The surface that this binder covers on the subfamily IA HAD hydrolase from Saccharibacillus is made of two loops and their adjoining helices, where nonpolar side chains lie among acidic ones. The binder is a helical miniprotein of 72 residues. All structures and binding outcomes described here come from computation, and none has been measured.

Target sequence: MKNYQYILFDADDTLLDFQRCEREAFTASLTESGFGLDFDLCFNSYTTINRALWLDYEQNKVTQTQLRSERFRRLFTQLAIESDPEAFGATYLRHFAAGSFLTPDALAVCDALKSKLHLSIITNGIGDVQFSRIAGSELKDRFEHIIVSDDVGSAKPAPEIFDYAMRKIGCEDKSQVLIVGDSLSSDIRGGHDYGIDTCWYNPGGLENTSGIVPTYEIAKLTDLLALAGSETETASKV

Starting binder sequence: SMTKPQKYVKKLPRTARAIREKQAELRRVKASGSEDREEQVAEVESEIATLFIVWAQRAKGLVEALEEEARQ

The two are predicted to dock like this:
Amino acid sequence: MKNYQYILFDADDTLLDFQRCEREAFTASLTESGFGLDFDLCFNSYTTINRALWLDYEQNKVTQTQLRSERFRRLFTQLAIESDPEAFGATYLRHFAAGSFLTPDALAVCDALKSKLHLSIITNGIGDVQFSRIAGSELKDRFEHIIVSDDVGSAKPAPEIFDYAMRKIGCEDKSQVLIVGDSLSSDIRGGHDYGIDTCWYNPGGLENTSGIVPTYEIAKLTDLLALAGSETETASKV
Amino acid sequence: SMTKPQKYVKKLPRTARAIREKQAELRRVKASGSEDREEQVAEVESEIATLFIVWAQRAKGLVEALEEEARQ
Repeated sequence: MKNYQYILFDADDTLLDFQRCEREAFTASLTESGFGLDFDLCFNSYTTINRALWLDYEQNKVTQTQLRSERFRRLFTQLAIESDPEAFGATYLRHFAAGSFLTPDALAVCDALKSKLHLSIITNGIGDVQFSRIAGSELKDRFEHIIVSDDVGSAKPAPEIFDYAMRKIGCEDKSQVLIVGDSLSSDIRGGHDYGIDTCWYNPGGLENTSGIVPTYEIAKLTDLLALAGSETETASKV
Repeated sequence: SMTKPQKYVKKLPRTARAIREKQAELRRVKASGSEDREEQVAEVESEIATLFIVWAQRAKGLVEALEEEARQ
């Protein structure tokens, strides 16, 4: 096992329960707006649209500004809602920025690692929104840097956001860095192509069809403690 | 001021117009020479199906609003 000094964590679906945060924010926004349509109809339509646009964002087919506007424009067209999609989008982002639900064990793992390693976040998203979500969560103050694609102007898996991350954490030695994330297309591809070791967080036991072999695969965040060089806690003389 | 049934009555023609516009789009996609025509057809058909569900929910909302008003 390598002796890493730096961990780059993905945020959504790695440390933050994105699906719950998304559902709660959409619920609050839909309640505030009152369109008289079934929640599941609206939410299922939204998540289908949003997932496709985030994939386009990873592929540089849309900007973050275009994504934020287009998802609600498409939703309102699809459901024949005649309200202002930009106003709904602002409402949604306010509620989403307040969302701070964690994935299992995220707090315990970050607390155990923080005393020994340099922890940072690397995330595709909106800078102020992502900072607010971390600052409002139990993970507050656990990370030296929060690196957000919209602030950088480059998204995972592109190398430019990883270059920025390396400069920000002050590390030139790629062998000292581990990226941990759930996304094969952004976290694992990005880290692999950039030349840093990758840890695929795969709690659902999904098949890897990406053609890229992560350095490590874990089903529970607690597995990271053995992997990331916590052996000094258990060292004893014979 | 608009009653609850009157709000739903306004939404139904708007939904019907959205359906007709999507049906026109479906005809254009079917007539296209696009290499991904079959995928585009499936997408537009799904959007039309969604709009029919929206229409049905609004029609149901109208019925419920009329029933509530009659109980007053």

The first design carries p.Arg14Phe in helix 1 of the binder. The starting binder cannot be placed reliably on the target, so Arg14 has no assignable partners. Predicted affinity increases, and the mutation is kept. Phe14 rests against target Ala80 and Glu82, which suggests that this loop is better served by a flat nonpolar face than by a flexible positive charge.

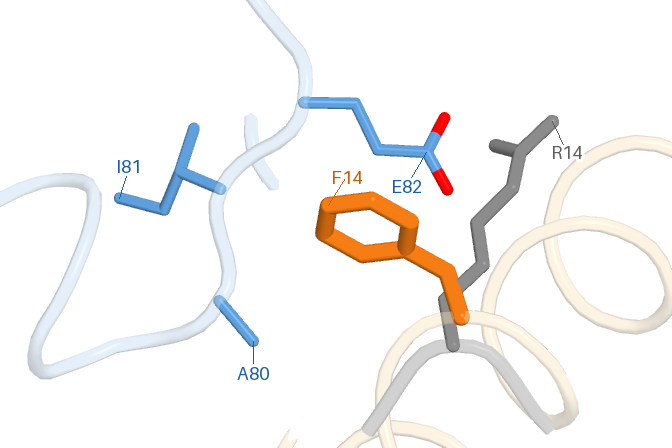
Mutation p.Arg14Phe beside target Ala80, Ile81 and Glu82, with the old side chain gray, the new one orange and target residues blue. Throughout, dashed lines are the polar contacts of just the one model drawn; the discussion ignores those that don't recur across predictions.

In helix 2, p.Thr50Ile replaces a threonine that grazes target Leu41, Gln78 and Leu79. Computed binding is essentially unchanged from the best design so far, and Thr50 stays. The isoleucine settles against Gln78 alone, apparently with little net benefit.

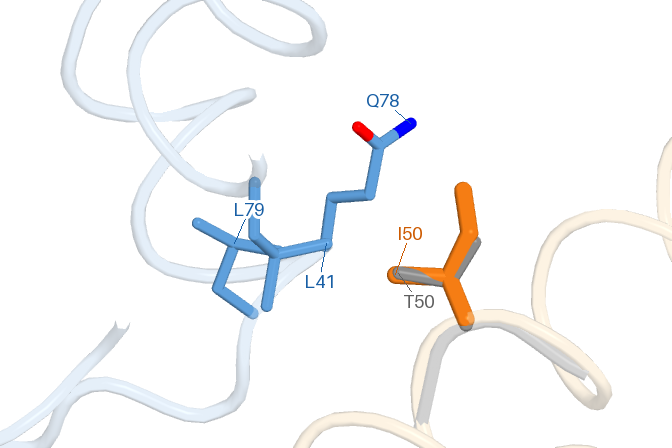
Mutation p.Thr50Ile with target Leu41, Gln78 and Leu79.

Binder Lys11, in helix 1, only brushes target Phe35 before the mutation p.Lys11Met. Computed binding goes up sharply, making this the best design so far. Met11 packs against the Phe35 ring, probably because an uncharged, pliable chain can cover an aromatic surface without the cost of stripping water from a charge.

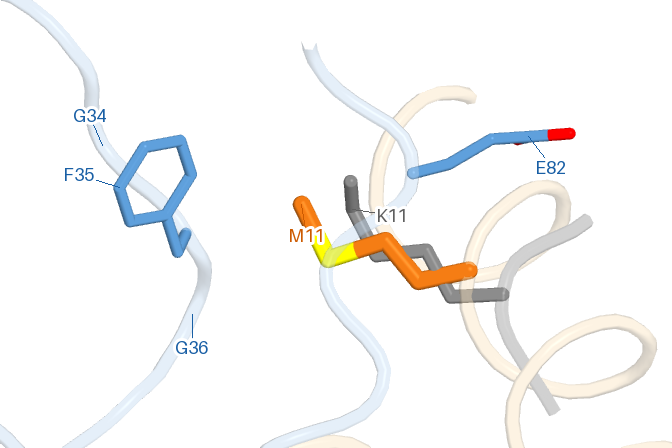
Mutation p.Lys11Met with target Gly34, Phe35, Gly36 and Glu82.

The next design combines p.Met11Tyr with p.Arg58Val. Met11 lies on target Phe35, while Arg58, in helix 2, hydrogen-bonds to the backbone of target Phe35 and Ala80 and leans on Leu37. The pair is computed to be unfavorable and is dropped. The binder adopts a different pose, with Tyr11 on target Leu37, Leu41 and Leu79 and Val58 on Leu41. These nonpolar contacts seem not to compensate for the original ones, though neither mutation can be judged alone.

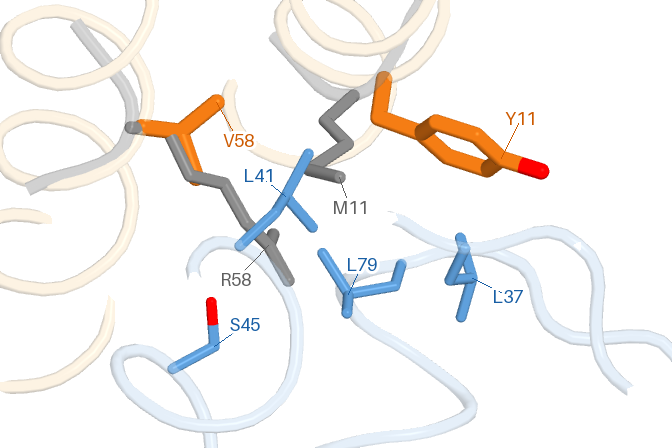
Mutations p.Arg58Val and p.Met11Tyr, with the old binder laid onto the new pose, near target Leu37, Leu41, Ser45 and Leu79.

In helix 1, p.Tyr8Pro and p.Lys10Gln replace a ring lying on target Gly36 and a lysine that skims target Glu82. Predicted affinity decreases greatly, so neither is kept. The new residues make no lasting target contact, and the binder also loses the packing of Met11 on Phe35 and the hydrogen bond from its Gln57 to target Asp38. Proline may disturb the helix as well as removing the ring, which would explain the wider losses.

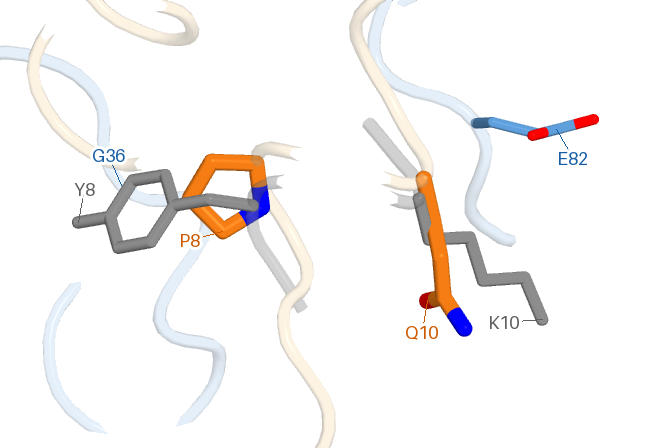
Mutations p.Tyr8Pro and p.Lys10Gln with target Gly36 and Glu82.

On its own, p.Arg58Leu changes the arginine that contacts target Leu37 and the backbone of Phe35 and Ala80. It is computed to be strongly unfavorable and is discarded. No dependable pose remains. Leucine cannot donate side-chain hydrogen bonds, so the likely cause is the loss of a link between the two target loops.

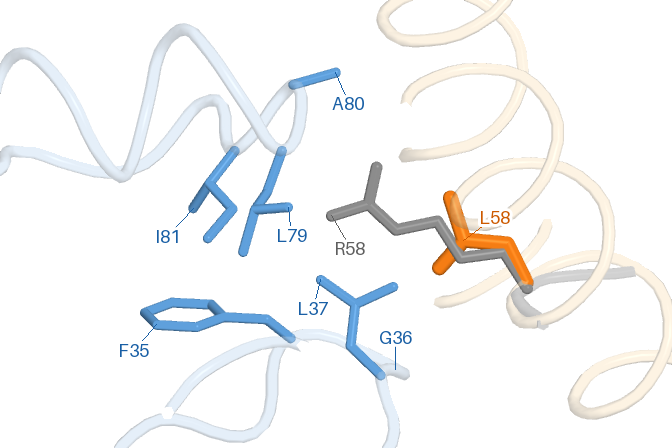
Mutation p.Arg58Leu, laid onto the earlier pose, with target Phe35 to Leu37 and Leu79 to Ile81.

Another design joins p.Leu51Ile to p.Arg58Tyr. Binder Leu51, in helix 2, lightly touches target Thr77 through Ala80, and Arg58 bonds to both loops. Computed binding goes down steeply, and the design is set aside. Its position on the target is uncertain. A single hydroxyl probably cannot replace the several donors of arginine, but the share due to Ile51 is unknown.

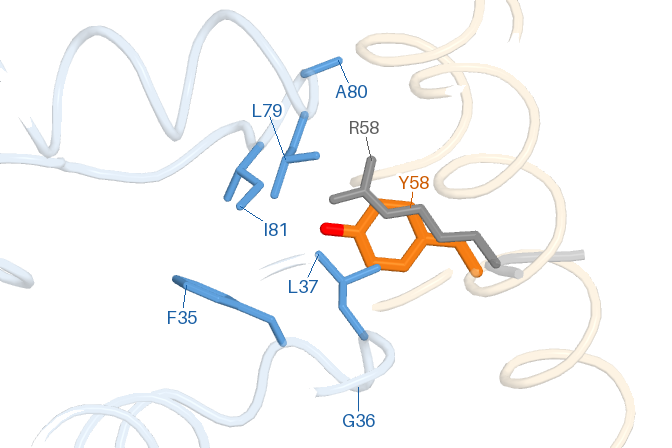
Mutation p.Arg58Tyr with target Phe35 to Leu37 and Leu79 to Ile81.

Binder Ile53, also in helix 2, has a glancing contact with target Leu41, and p.Ile53Leu is paired with p.Arg58Leu at the loop-spanning arginine. The result is a large decrease in predicted affinity, and both are rejected. The binder again has no reliable placement. Since Leu58 alone does the same, this says little about position 53.

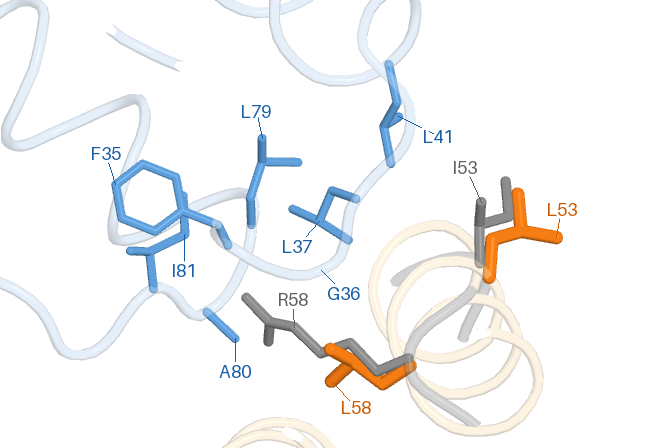
Mutations p.Arg58Leu and p.Ile53Leu, laid onto the earlier pose, with target residues including Phe35, Leu37, Leu41 and Ala80.

With p.Phe14Asp, a carboxylate replaces the ring that covers target Ala80, Ile81 and Glu82 in the best design so far. Computed binding goes down, and Phe14 is retained. Asp14 touches only Glu82, bringing two negative charges together. Repulsion and the smaller packing surface probably both contribute.

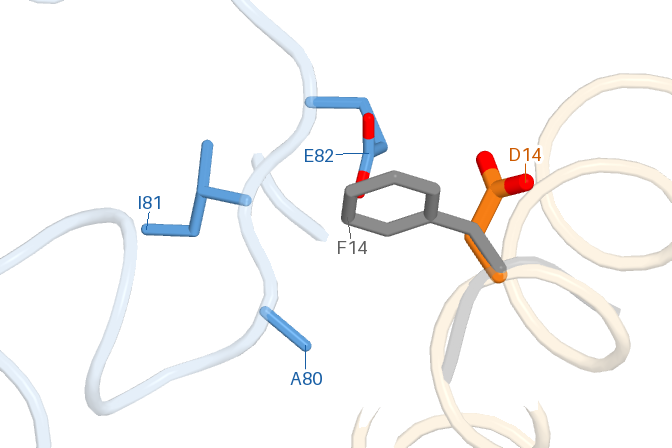
Mutation p.Phe14Asp with target Ala80, Ile81 and Glu82.

The mutations p.Met11Trp and p.Gln57Val alter both helices. Met11 sits on target Phe35, while Gln57 lies against target Leu37 and Asp38 and hydrogen-bonds to the backbone and side chain of the latter. This combination is computed to be unfavorable and is not carried forward. Trp11 covers Phe35 and Gly36, and Val57 keeps only Leu37. The missing bonds to Asp38 are a plausible cause, although the bulk of tryptophan may also matter.

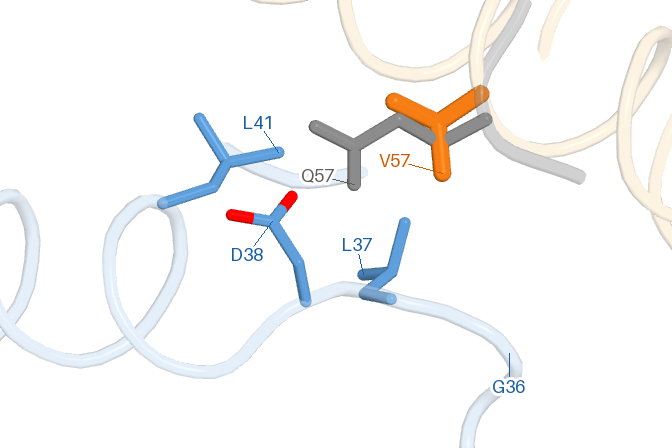
Mutation p.Gln57Val with target Gly36, Leu37, Asp38 and Leu41.

Next, p.Thr15Ile changes a helix 1 residue in faint contact with target Ala80, and p.Gln57Asn shortens the amide bonded to target Asp38. Predicted affinity decreases markedly, and the pair is dropped. The complex has no trustworthy pose. Asparagine may be too short to reach Asp38, or isoleucine may crowd Ala80; this design cannot distinguish the two.

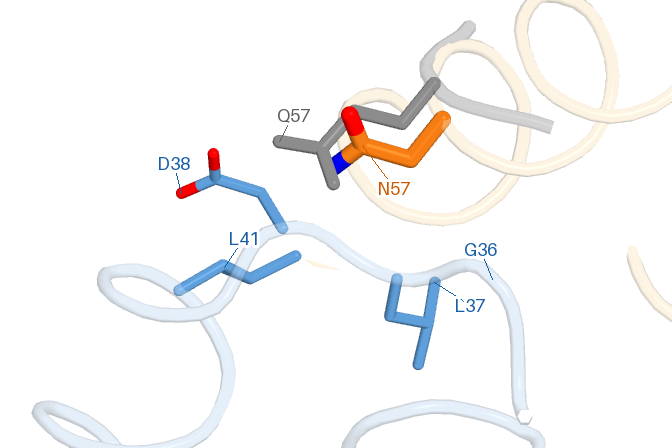
Mutation p.Gln57Asn with target Gly36, Leu37, Asp38 and Leu41.

The design with p.Phe14His and p.Arg58Trp exchanges the ring on target Ala80 through Glu82 and the arginine bonded to the Phe35 and Ala80 backbone. It is computed to be highly unfavorable, and neither mutation stays. No clear binding geometry emerges. The result fits the other replacements of Arg58, though the more polar histidine could add to the loss.

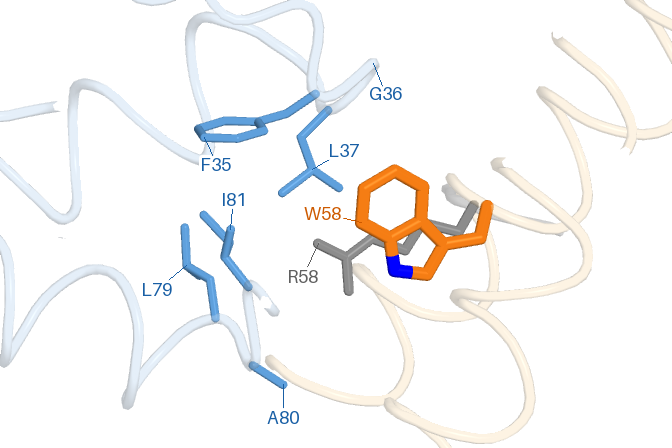
Mutation p.Arg58Trp with target Phe35 to Leu37 and Leu79 to Ile81.

The mutations p.Pro13Ala in helix 1 and p.Lys60Arg in helix 2 affect residues with no persistent target contact. Predicted affinity increases, and both enter the best design so far. Neither new residue engages the target steadily, and binder Gln57 ceases to pack against target Leu37, so the contacts do not explain the gain. Alanine may steady helix 1 by restoring the backbone NH that proline lacks, but its effect is not separated from that of Arg60.

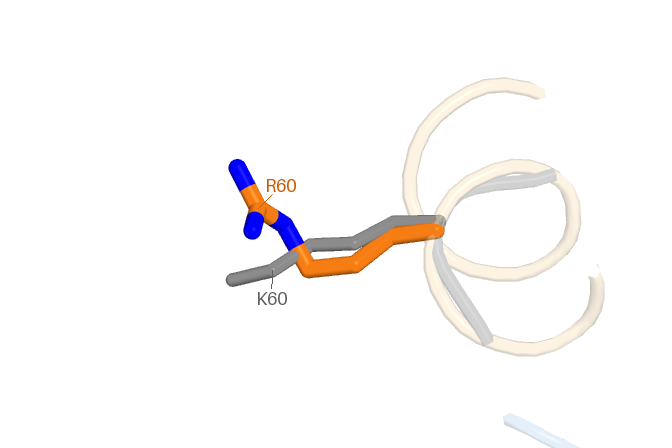
Mutation p.Lys60Arg, with no target residue close enough to be drawn.

The single mutation p.Tyr8Gln replaces the binder ring that rests on target Gly36. Against the updated best design so far, computed binding goes down, and Tyr8 remains. Gln8 finds no stable partner on the target. Glycine leaves the backbone accessible to a flat ring, a fit that presumably neither glutamine nor proline reproduces.

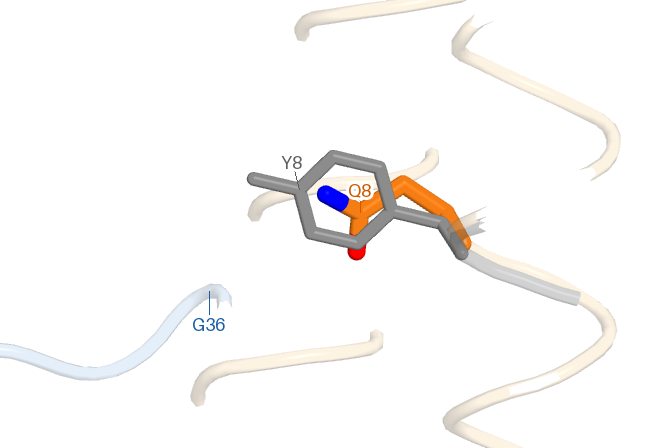
Mutation p.Tyr8Gln with target Gly36.

Binder Arg58 now lies along target Gly36 and Leu37 while bonding to the backbone of Phe35 and Ala80, and p.Arg58Met substitutes another long, flexible chain. Predicted affinity decreases steeply, so arginine is kept. The variant cannot be docked with confidence. Length and flexibility appear insufficient without the hydrogen bonds of the guanidinium group.

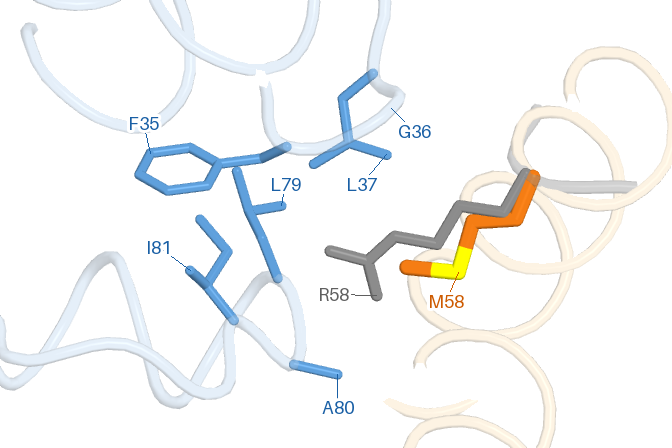
Mutation p.Arg58Met, laid onto the earlier pose, with target Phe35 to Leu37 and Leu79 to Ile81.

Together, p.Phe14Tyr and p.Gln57Arg alter the ring on target Ala80 and Glu82 and the amide hydrogen-bonded to target Asp38. Computed binding holds about level, and the best design so far stands. Tyr14 covers Ala80, Ile81 and Glu82, while Arg57 meets target Leu37 and forms a salt bridge with Asp38. Binder Arg58 gains a hydrogen bond to the backbone of target Leu79. The new interactions may simply offset the lost glutamine bonds.

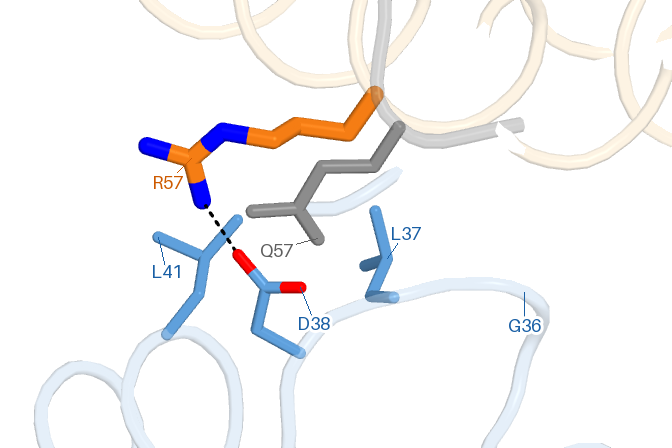
Mutation p.Gln57Arg with target Gly36, Leu37, Asp38 and Leu41.

The best design overall carries p.Lys11Met, p.Pro13Ala, p.Arg14Phe and p.Lys60Arg. Its predicted affinity is far above that of the start, and its interface is modelled with confidence.

Final binder sequence: SMTKPQKYVKMLAFTARAIREKQAELRRVKASGSEDREEQVAEVESEIATLFIVWAQRARGLVEALEEEARQ

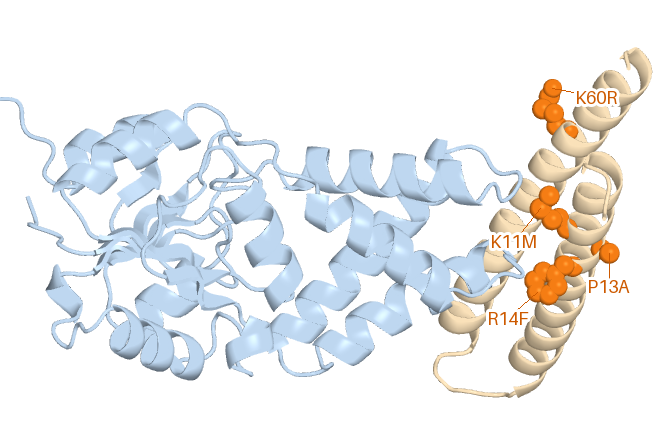
The whole final complex, with the target pale blue, the binder pale orange and side chains that differ from the start as orange spheres.

The predictions favor a binder that covers both target loops with nonpolar side chains and secures them with hydrogen bonds. Helix 1 supplies an aromatic ring at position 8 for target Gly36, methionine at 11 for Phe35 and Gly36, and an aromatic ring at 14 for Ala80 and Glu82. Binder Thr15 and Leu51 add packing on target Ala80, and the untested Val54 lies on target Leu37 and Leu79. In helix 2, the clearest preference is for arginine at 58, bonded to the backbone of both loops. Position 57 appears to need a long polar partner for target Asp38, either glutamine or, at least alongside Tyr14, arginine. Away from the interface, Ala13 and Arg60 are favored as a pair.

The predictions argue against replacing binder Arg58, removing the ring at 8, or placing lysine at 11 or either aspartate or arginine at 14. Short side chains at 57 and large rings at 11 are also suspect, although they appear only in combination with other mutations.